# Side-chain changes in an antibody Fv against a cupredoxin domain

The target is a cupredoxin domain-containing protein from an unclassified Nonomuraea.

Target sequence: MINVTVNEFSFVIAKRDLAAGTYTFMIDNVGSAPHAMALEGPAVGTQQSDVVDGGKQTEWTVTLQAGTYEVWCPVGNHRAQGMETTLTVK

Starting Fv, with heavy (HC) and light (LC) chains each numbered sequentially: VH: QVQLLQGGAGLLKPSETLSLTCAVYGGFFSFDSLSWIRQPPGKGLEWIGEIHSVGYKEYNPSLESRISISVDTSKNQVFLRVRFVTAADTAVYFCSGMKLRIRRKTLKDIWGQGTMVTVSS VL: DIVMTQSPLSLPVTPGEPASISCRSSQSLVNNNGNNLLVWYLQKPGQAPHLLIYLASNRASGVPGRFSGSGSGTDFTLKISRVEVEDVGVYYCMQLLSDTRTFGQGTKLEIK

The two are predicted to dock like this:
Amino acid sequence: MINVTVNEFSFVIAKRDLAAGTYTFMIDNVGSAPHAMALEGPAVGTQQSDVVDGGKQTEWTVTLQAGTYEVWCPVGNHRAQGMETTLTVK
Amino acid sequence: QVQLLQGGAGLLKPSETLSLTCAVYGGFFSFDSLSWIRQPPGKGLEWIGEIHSVGYKEYNPSLESRISISVDTSKNQVFLRVRFVTAADTAVYFCSGMKLRIRRKTLKDIWGQGTMVTVSS
Amino acid sequence: DIVMTQSPLSLPVTPGEPASISCRSSQSLVNNNGNNLLVWYLQKPGQAPHLLIYLASNRASGVPGRFSGSGSGTDFTLKISRVEVEDVGVYYCMQLLSDTRTFGQGTKLEIK
Repeated sequence: MINVTVNEFSFVIAKRDLAAGTYTFMIDNVGSAPHAMALEGPAVGTQQSDVVDGGKQTEWTVTLQAGTYEVWCPVGNHRAQGMETTLTVK
Repeated sequence: QVQLLQGGAGLLKPSETLSLTCAVYGGFFSFDSLSWIRQPPGKGLEWIGEIHSVGYKEYNPSLESRISISVDTSKNQVFLRVRFVTAADTAVYFCSGMKLRIRRKTLKDIWGQGTMVTVSS
Repeated sequence: DIVMTQSPLSLPVTPGEPASISCRSSQSLVNNNGNNLLVWYLQKPGQAPHLLIYLASNRASGVPGRFSGSGSGTDFTLKISRVEVEDVGVYYCMQLLSDTRTFGQGTKLEIK
């Protein structure tokens, strides 16, 4: 279980350096706008969580292989606003 | 190489529904969003609306509820519908896919070839 | 909506001369990371627009070095150091900051 806090327009990911494996992200939207978490990495195409309304939470389970992953919010213009980061999986 | 292929009707009568398609051709390209833009003859570009990878939609407020954009994710096709067309809807219609990476400072931007739509008087 | 205003709207040039196009926005285009969300397009006759400059100053792949973009906040400039005949067409600025996208009116560059 990895906690992820989102708002306008950032991610705070509790653990950013991971071993390969299956993880559940607890996505907590503490902002007012809807947000989601998208991942793209070397072994897989884009994967996306459900959209999380402001003040709500969701769980999202993904299997990650080794590599560097791009992470962003796919809602509206949020990526353009700077809502993106990376994860490292070893 | 990836291209956007446009399809749909070119000549309409007033009050009909305009239906256009935009499909990925020649490979896979992951967009953050796909937009529709139109250009009346001799005039500038006007953004109509867009759809995002999570299905979220944004529309130009001036075109109100006449517009709907939808997607068939299994076929990588996006559709534009414009209801109750008039001569004012005569334009070339483009679709455009965009992926912007702010941290990497890169932008991929691909446009379809355009579809001329004429609404008779 | 963010209003984008271009000047001039018509720009006749002699090949080999420099050219400069202004774009102003009704509000700042700076995002949370300090990036200016302004792009420049060229639409050649009979074609779709194609990207020239993004993030105000980054030249797109394949765009000749004679094109450059500058500016920040609300004032932006596209420059062509030496205009060539193939540069004719209509130049548009566009903002990517808001949920809606808006274009400038266009600047028609012509050889005189």

All structures and binding effects described here are computed, and none is measured.

## Serine in place of HC Arg101

HC Arg101 forms a salt bridge with target Glu70 but lies near the positive target Arg79. With serine, predicted affinity rises, and the variant becomes the incumbent. Serine hydrogen-bonds to target Glu84, while HC Arg103 takes over the salt bridge. Relief of charge repulsion probably helps.

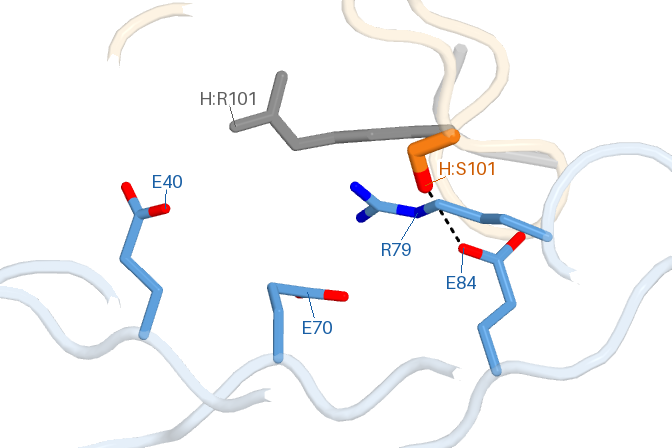
Serine (orange) in place of HC Arg101 (gray), with target Glu40, Glu70, Arg79 and Glu84 (blue). Dashes in these pictures mark polar contacts in a single prediction; the text goes by what most predictions agree on, which may be fewer bonds.

## Aspartate in place of HC Ser101

Aspartate replaces the serine that bonds to target Glu84. Predicted affinity falls sharply, and no reliable binding pose emerges. Repulsion from target Glu70 and Glu84 is a plausible cause.

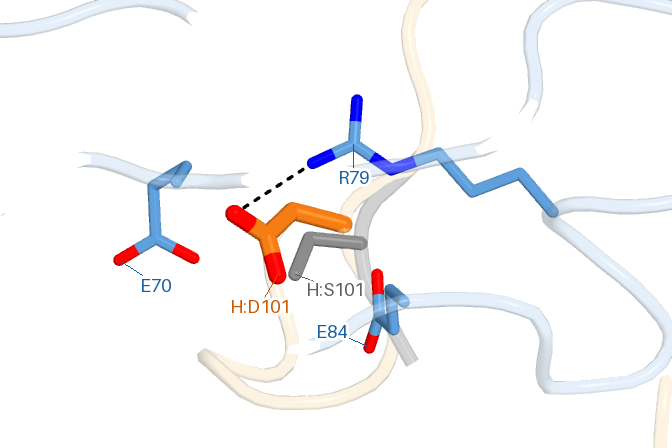
Aspartate in place of HC Ser101, with target Glu70, Arg79 and Glu84.

## Phenylalanine in place of HC His52

HC His52 rests against target Gly76. Phenylalanine raises predicted affinity and is kept. The contact is the same, but a nonpolar ring may cover the exposed glycine backbone better.

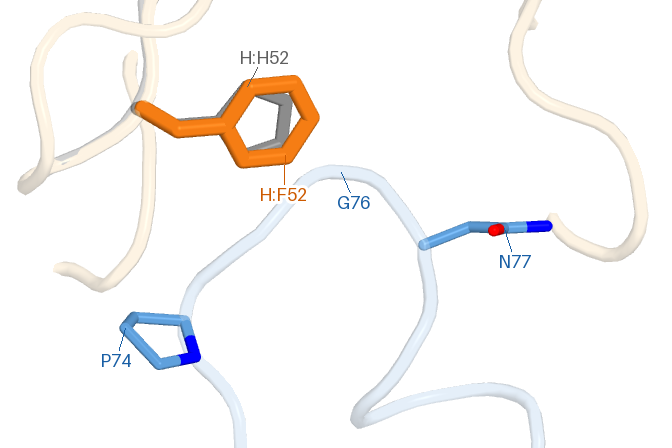
Phenylalanine in place of HC His52, with target Pro74, Gly76 and Asn77.

## Leucine in place of HC Phe52

This variant trades the ring on target Gly76 for leucine. Predicted affinity falls, although leucine reaches both target Val75 and Gly76. A flat ring seems to fit this loop better than a branched chain.

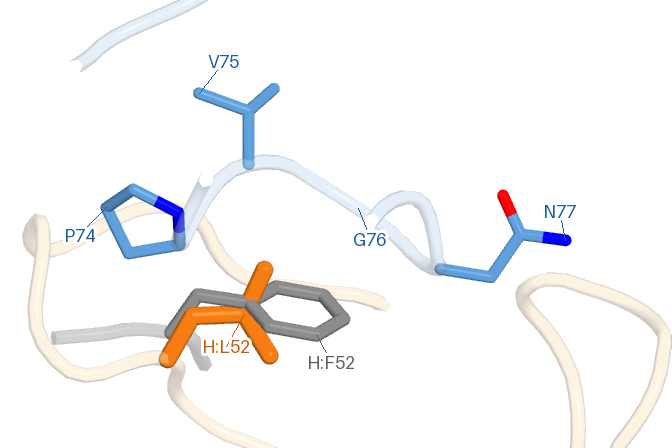
Leucine in place of HC Phe52, with target Pro74, Val75, Gly76 and Asn77.

## Tyrosine in place of HC Arg104

HC Arg104 lies against target Glu70. With tyrosine, predicted affinity falls. The ring keeps that contact, but HC Arg103 loses its salt bridge to the same glutamate, possibly a sign of crowding.

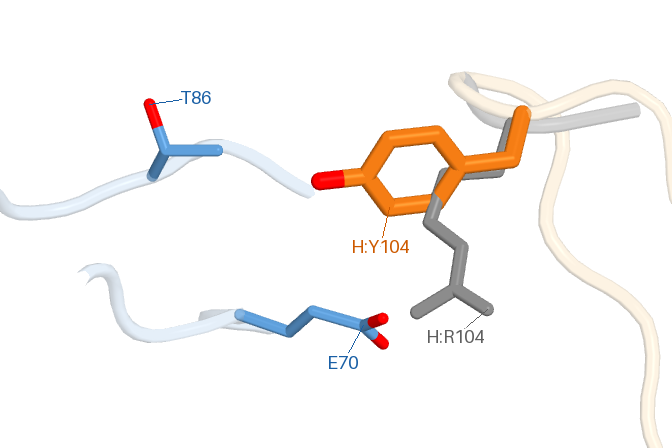
Tyrosine in place of HC Arg104, with target Glu70 and Thr86.

## Histidine in place of HC Arg103

HC Arg103 pairs with target Glu70, touches target Thr86 and bonds through its backbone to target Glu84. Histidine leaves predicted affinity about level. Only the Glu84 contacts survive, suggesting that this salt bridge is dispensable.

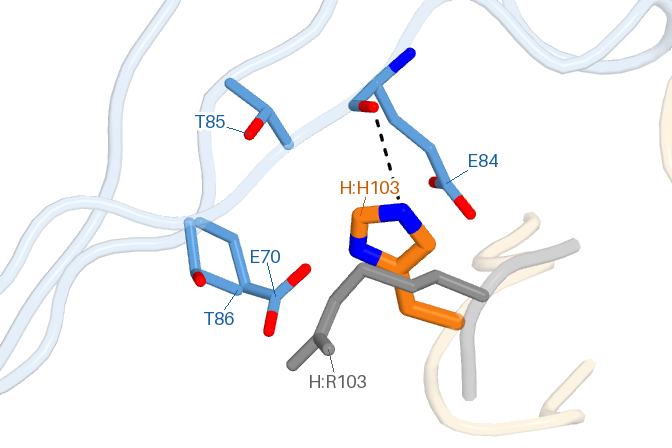
Histidine in place of HC Arg103, with target Glu70, Glu84, Thr85 and Thr86.

## Valine in place of LC Leu37

LC Leu37 sits against target Ala80 in a short helix. Predicted affinity rises with valine, which joins the incumbent. Valine only grazes the alanine, but LC Asn32 and LC Leu97 gain contacts with target Gln81. The shorter side chain may let these loops settle closer.

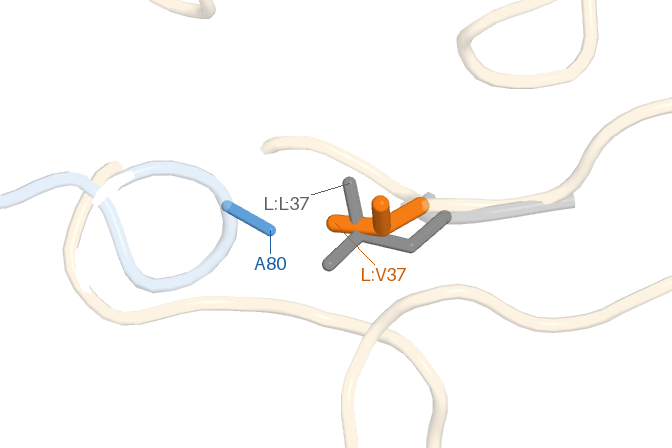
Valine in place of LC Leu37, with target Ala80.

## Serine in place of HC Tyr56

HC Tyr56 covers target Val75 and Gly76. Predicted affinity hardly moves with serine, so tyrosine stays. Serine merely brushes the glycine, implying that the ring adds little.

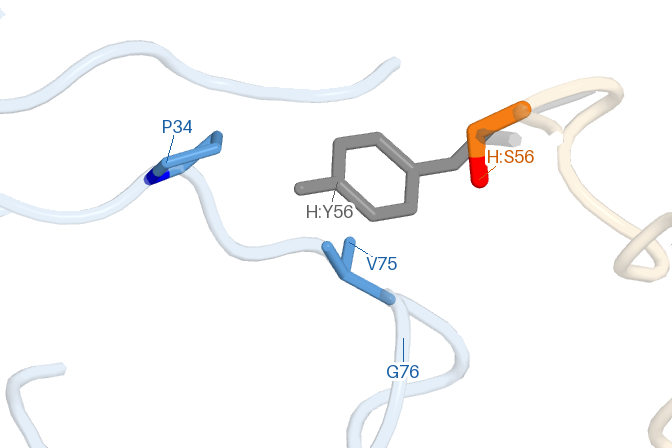
Serine in place of HC Tyr56, with target Pro34, Val75 and Gly76.

## Lysine in place of LC Asn33

LC Asn33 makes only glancing contact with target Gln81 and Gly82. With lysine, predicted affinity rises, and the change is carried forward. Lysine hydrogen-bonds to the target Gly82 backbone, and LC Asn32 gains bonds to the backbone of target Phe9 and Gln81. These gains apparently outweigh a lost bond between HC Ser101 and target Glu84.

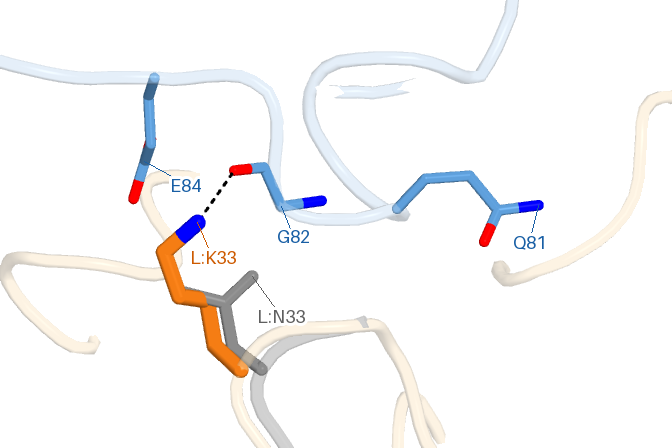
Lysine in place of LC Asn33, with target Gln81, Gly82 and Glu84.

## Leucine in place of HC Ile102, arginine in place of LC Val37 and LC Ser98

HC Ile102 touches target Ala80 and bonds through its backbone to target Glu84. LC Val37 and LC Ser98 skim target Ala80 and Asn77, respectively. With all three replaced, predicted affinity falls steeply. HC Leu102 shifts toward target Glu70, LC Arg37 meets target Ala80, and LC Arg98 bonds to target Asn77 and Gln81. The bulky arginines may displace the HC loop, but no change is tested alone.

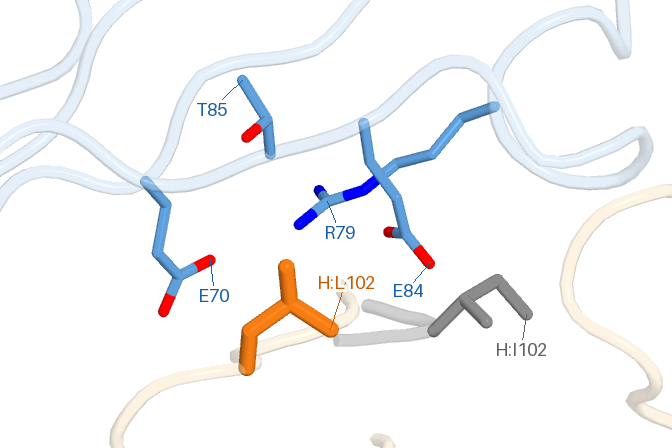
Leucine in place of HC Ile102, the old binder overlaid on the new pose, with target Glu70, Arg79, Glu84 and Thr85.

## Serine in place of HC Ile102

Serine replaces the isoleucine lying against target Ala80. Predicted affinity falls. Serine adds a hydrogen bond to target Glu84 but loses the alanine contact, so nonpolar packing probably matters more here.

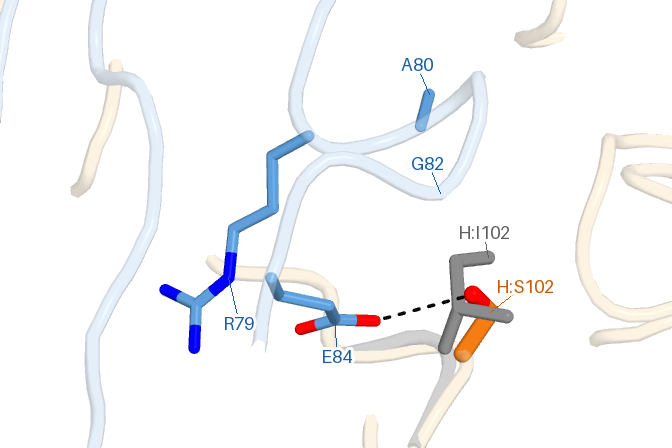
Serine in place of HC Ile102, with target Arg79, Ala80, Gly82 and Glu84.

## Glutamate in place of HC Gly55

HC Gly55 has no lasting contact with the target. With glutamate, predicted affinity is essentially unchanged, and the incumbent stands. The new side chain likewise finds no steady partner.

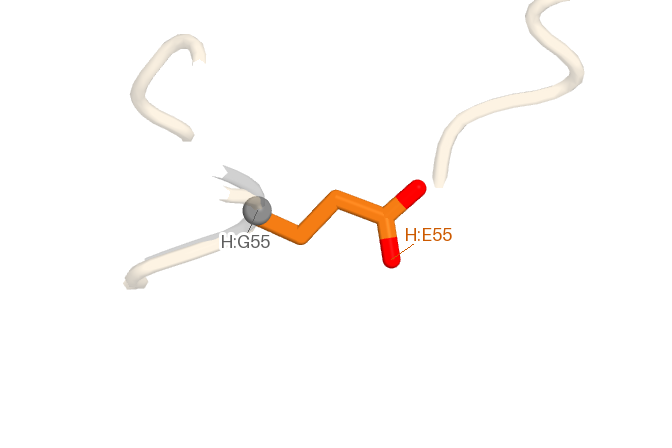
Glutamate in place of HC Gly55, with no target residue near enough to draw.

## Alanine in place of LC Leu97

LC Leu97 leans on target Gln81 and bonds through its backbone to target Asn77. Predicted affinity holds steady with alanine, which is not adopted. Both contacts fade, but a new backbone bond from LC Ser98 to target Asn77 may compensate.

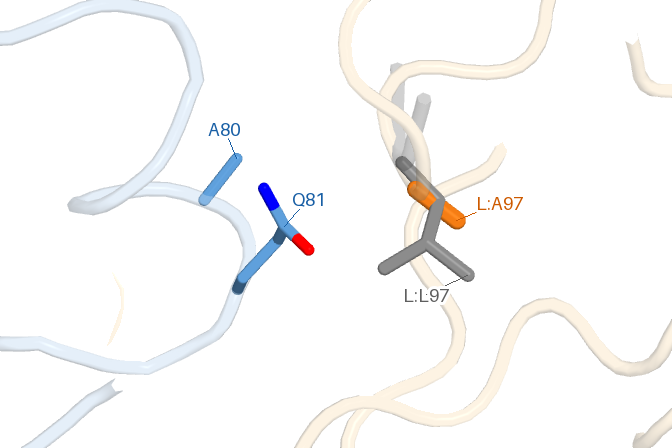
Alanine in place of LC Leu97, with target Ala80 and Gln81.

## Methionine in place of LC Asn31

LC Asn31 hydrogen-bonds to the target Ala80 backbone and contacts target Gln81. Methionine brings a large fall in predicted affinity, and the binder cannot be placed reliably. The short amide likely supplies an anchor that a longer, nonpolar chain cannot.

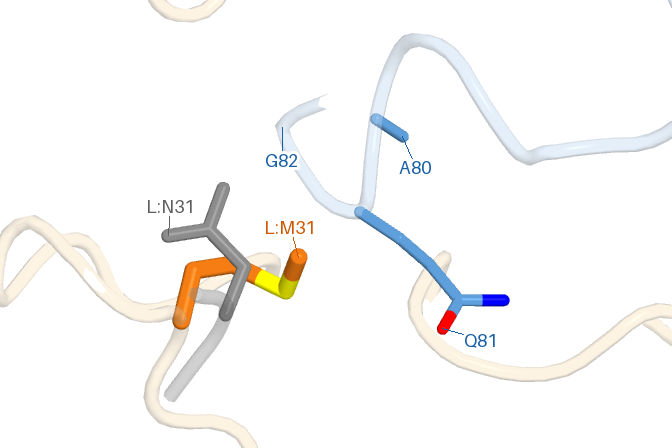
Methionine in place of LC Asn31, with target Ala80, Gln81 and Gly82.

## Serine in place of LC Asn32

LC Asn32 bonds to the backbone of target Phe9 and Gln81 and touches target Gly82. Predicted affinity falls with serine. It retains only the Gln81 bonds and seems too short to span both sites.

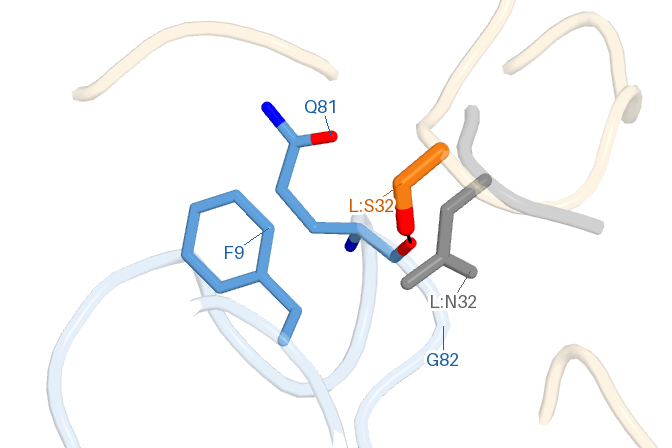
Serine in place of LC Asn32, with target Phe9, Gln81 and Gly82.

## Glutamate in place of HC Tyr56

Glutamate replaces the ring over target Val75 and Gly76. Predicted affinity stays about the same, and tyrosine remains. A hydrogen bond to the glycine backbone replaces the packing. Together with the serine variant, this suggests a tolerant position.

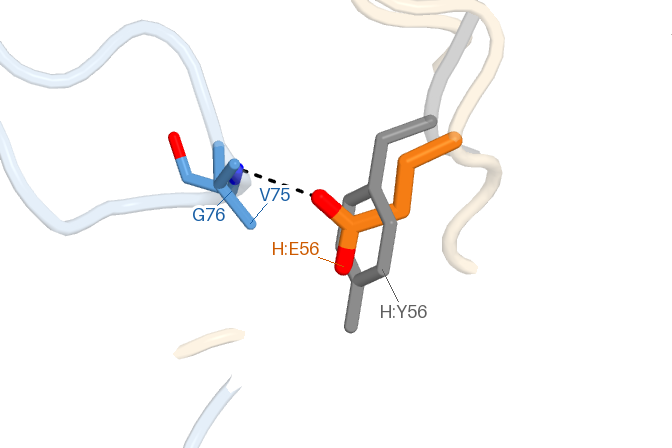
Glutamate in place of HC Tyr56, with target Val75 and Gly76.

## Threonine in place of HC Ser53, leucine in place of HC Ile102, serine in place of LC Arg101

HC Ser53 hydrogen-bonds to target Gln48, HC Ile102 contacts target Ala80 and Glu84, and LC Arg101 has no stable target partner. Predicted affinity rises with the combined changes, and all are kept. HC Thr53 preserves the bonds, HC Leu102 extends its packing to target Gly82 and Glu84, and LC Ser101 lightly meets target Asn77. That asparagine now bonds to the backbone of LC Leu96 and LC Ser98 instead of LC Leu97. A closer fit is plausible, but no single change can be credited.

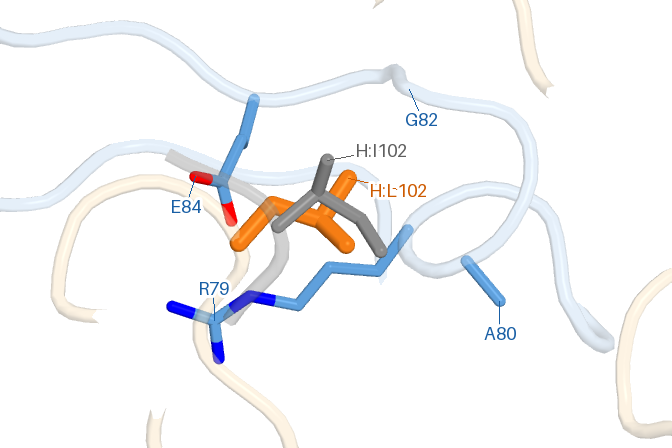
Leucine in place of HC Ile102, with target Arg79, Ala80, Gly82 and Glu84.

## Leucine in place of HC Arg104

In the incumbent, HC Arg104 forms a salt bridge with target Glu70. Leucine makes no clear difference to predicted affinity, so arginine stays. Leucine scarcely reaches the glutamate, suggesting that tyrosine's earlier penalty reflects shape more than lost charge.

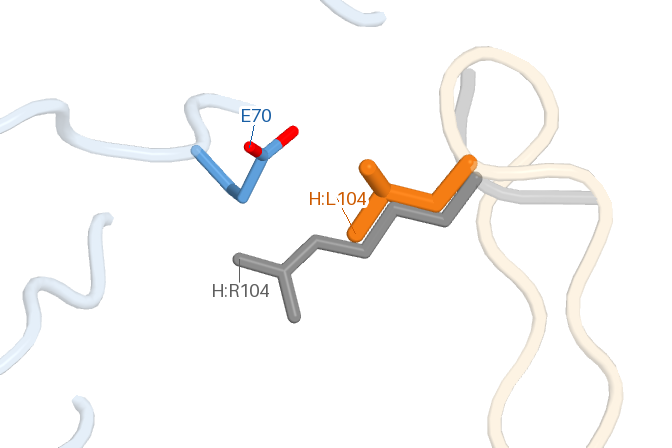
Leucine in place of HC Arg104, with target Glu70.

## The combined changes and what the target favors

The best design carries HC Phe52, Thr53, Ser101 and Leu102 with LC Lys33, Val37 and Ser101. Its predicted affinity is far above that of the starting Fv, and its interface is modelled with confidence.

Final sequence: VH: QVQLLQGGAGLLKPSETLSLTCAVYGGFFSFDSLSWIRQPPGKGLEWIGEIFTVGYKEYNPSLESRISISVDTSKNQVFLRVRFVTAADTAVYFCSGMKLSLRRKTLKDIWGQGTMVTVSS VL: DIVMTQSPLSLPVTPGEPASISCRSSQSLVNNKGNNVLVWYLQKPGQAPHLLIYLASNRASGVPGRFSGSGSGTDFTLKISRVEVEDVGVYYCMQLLSDTSTFGQGTKLEIK

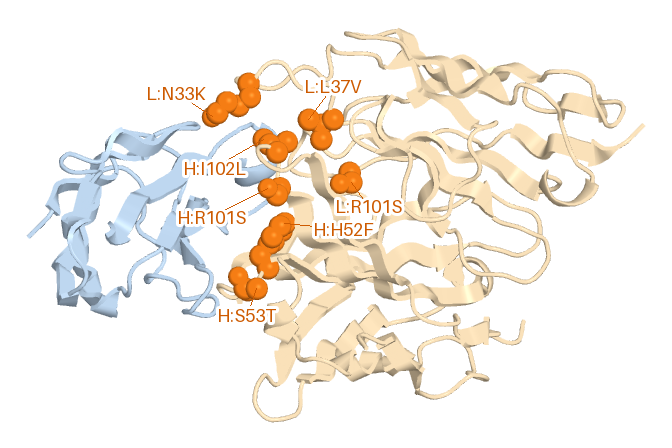
The final complex, with the target pale blue, the binder pale orange and the changed side chains as orange spheres.

The predictions favor a close fit along target residues 74 to 84. Exposed target backbone suits hydrogen-bond donors: LC Asn31, Asn32 and Lys33. Target Gly76 suits a nonpolar ring at HC 52, while target Ala80 suits a branched hydrophobic residue at HC 102 and a compact one at LC 37. Salt bridges from HC Asp32 to target Arg79 and from HC Lys99 to target Glu40 persist, as does packing by HC Val54 and Leu100, though no variant tests them.

The predictions also favor small, neutral serine over either charge at HC 101. They argue against methionine at LC 31, serine at LC 32 or HC 102, tyrosine at HC 104 and, less certainly, paired arginines at LC 37 and 98. HC 55, 56 and 103 and LC 97 tolerate the changes tried without a predicted gain.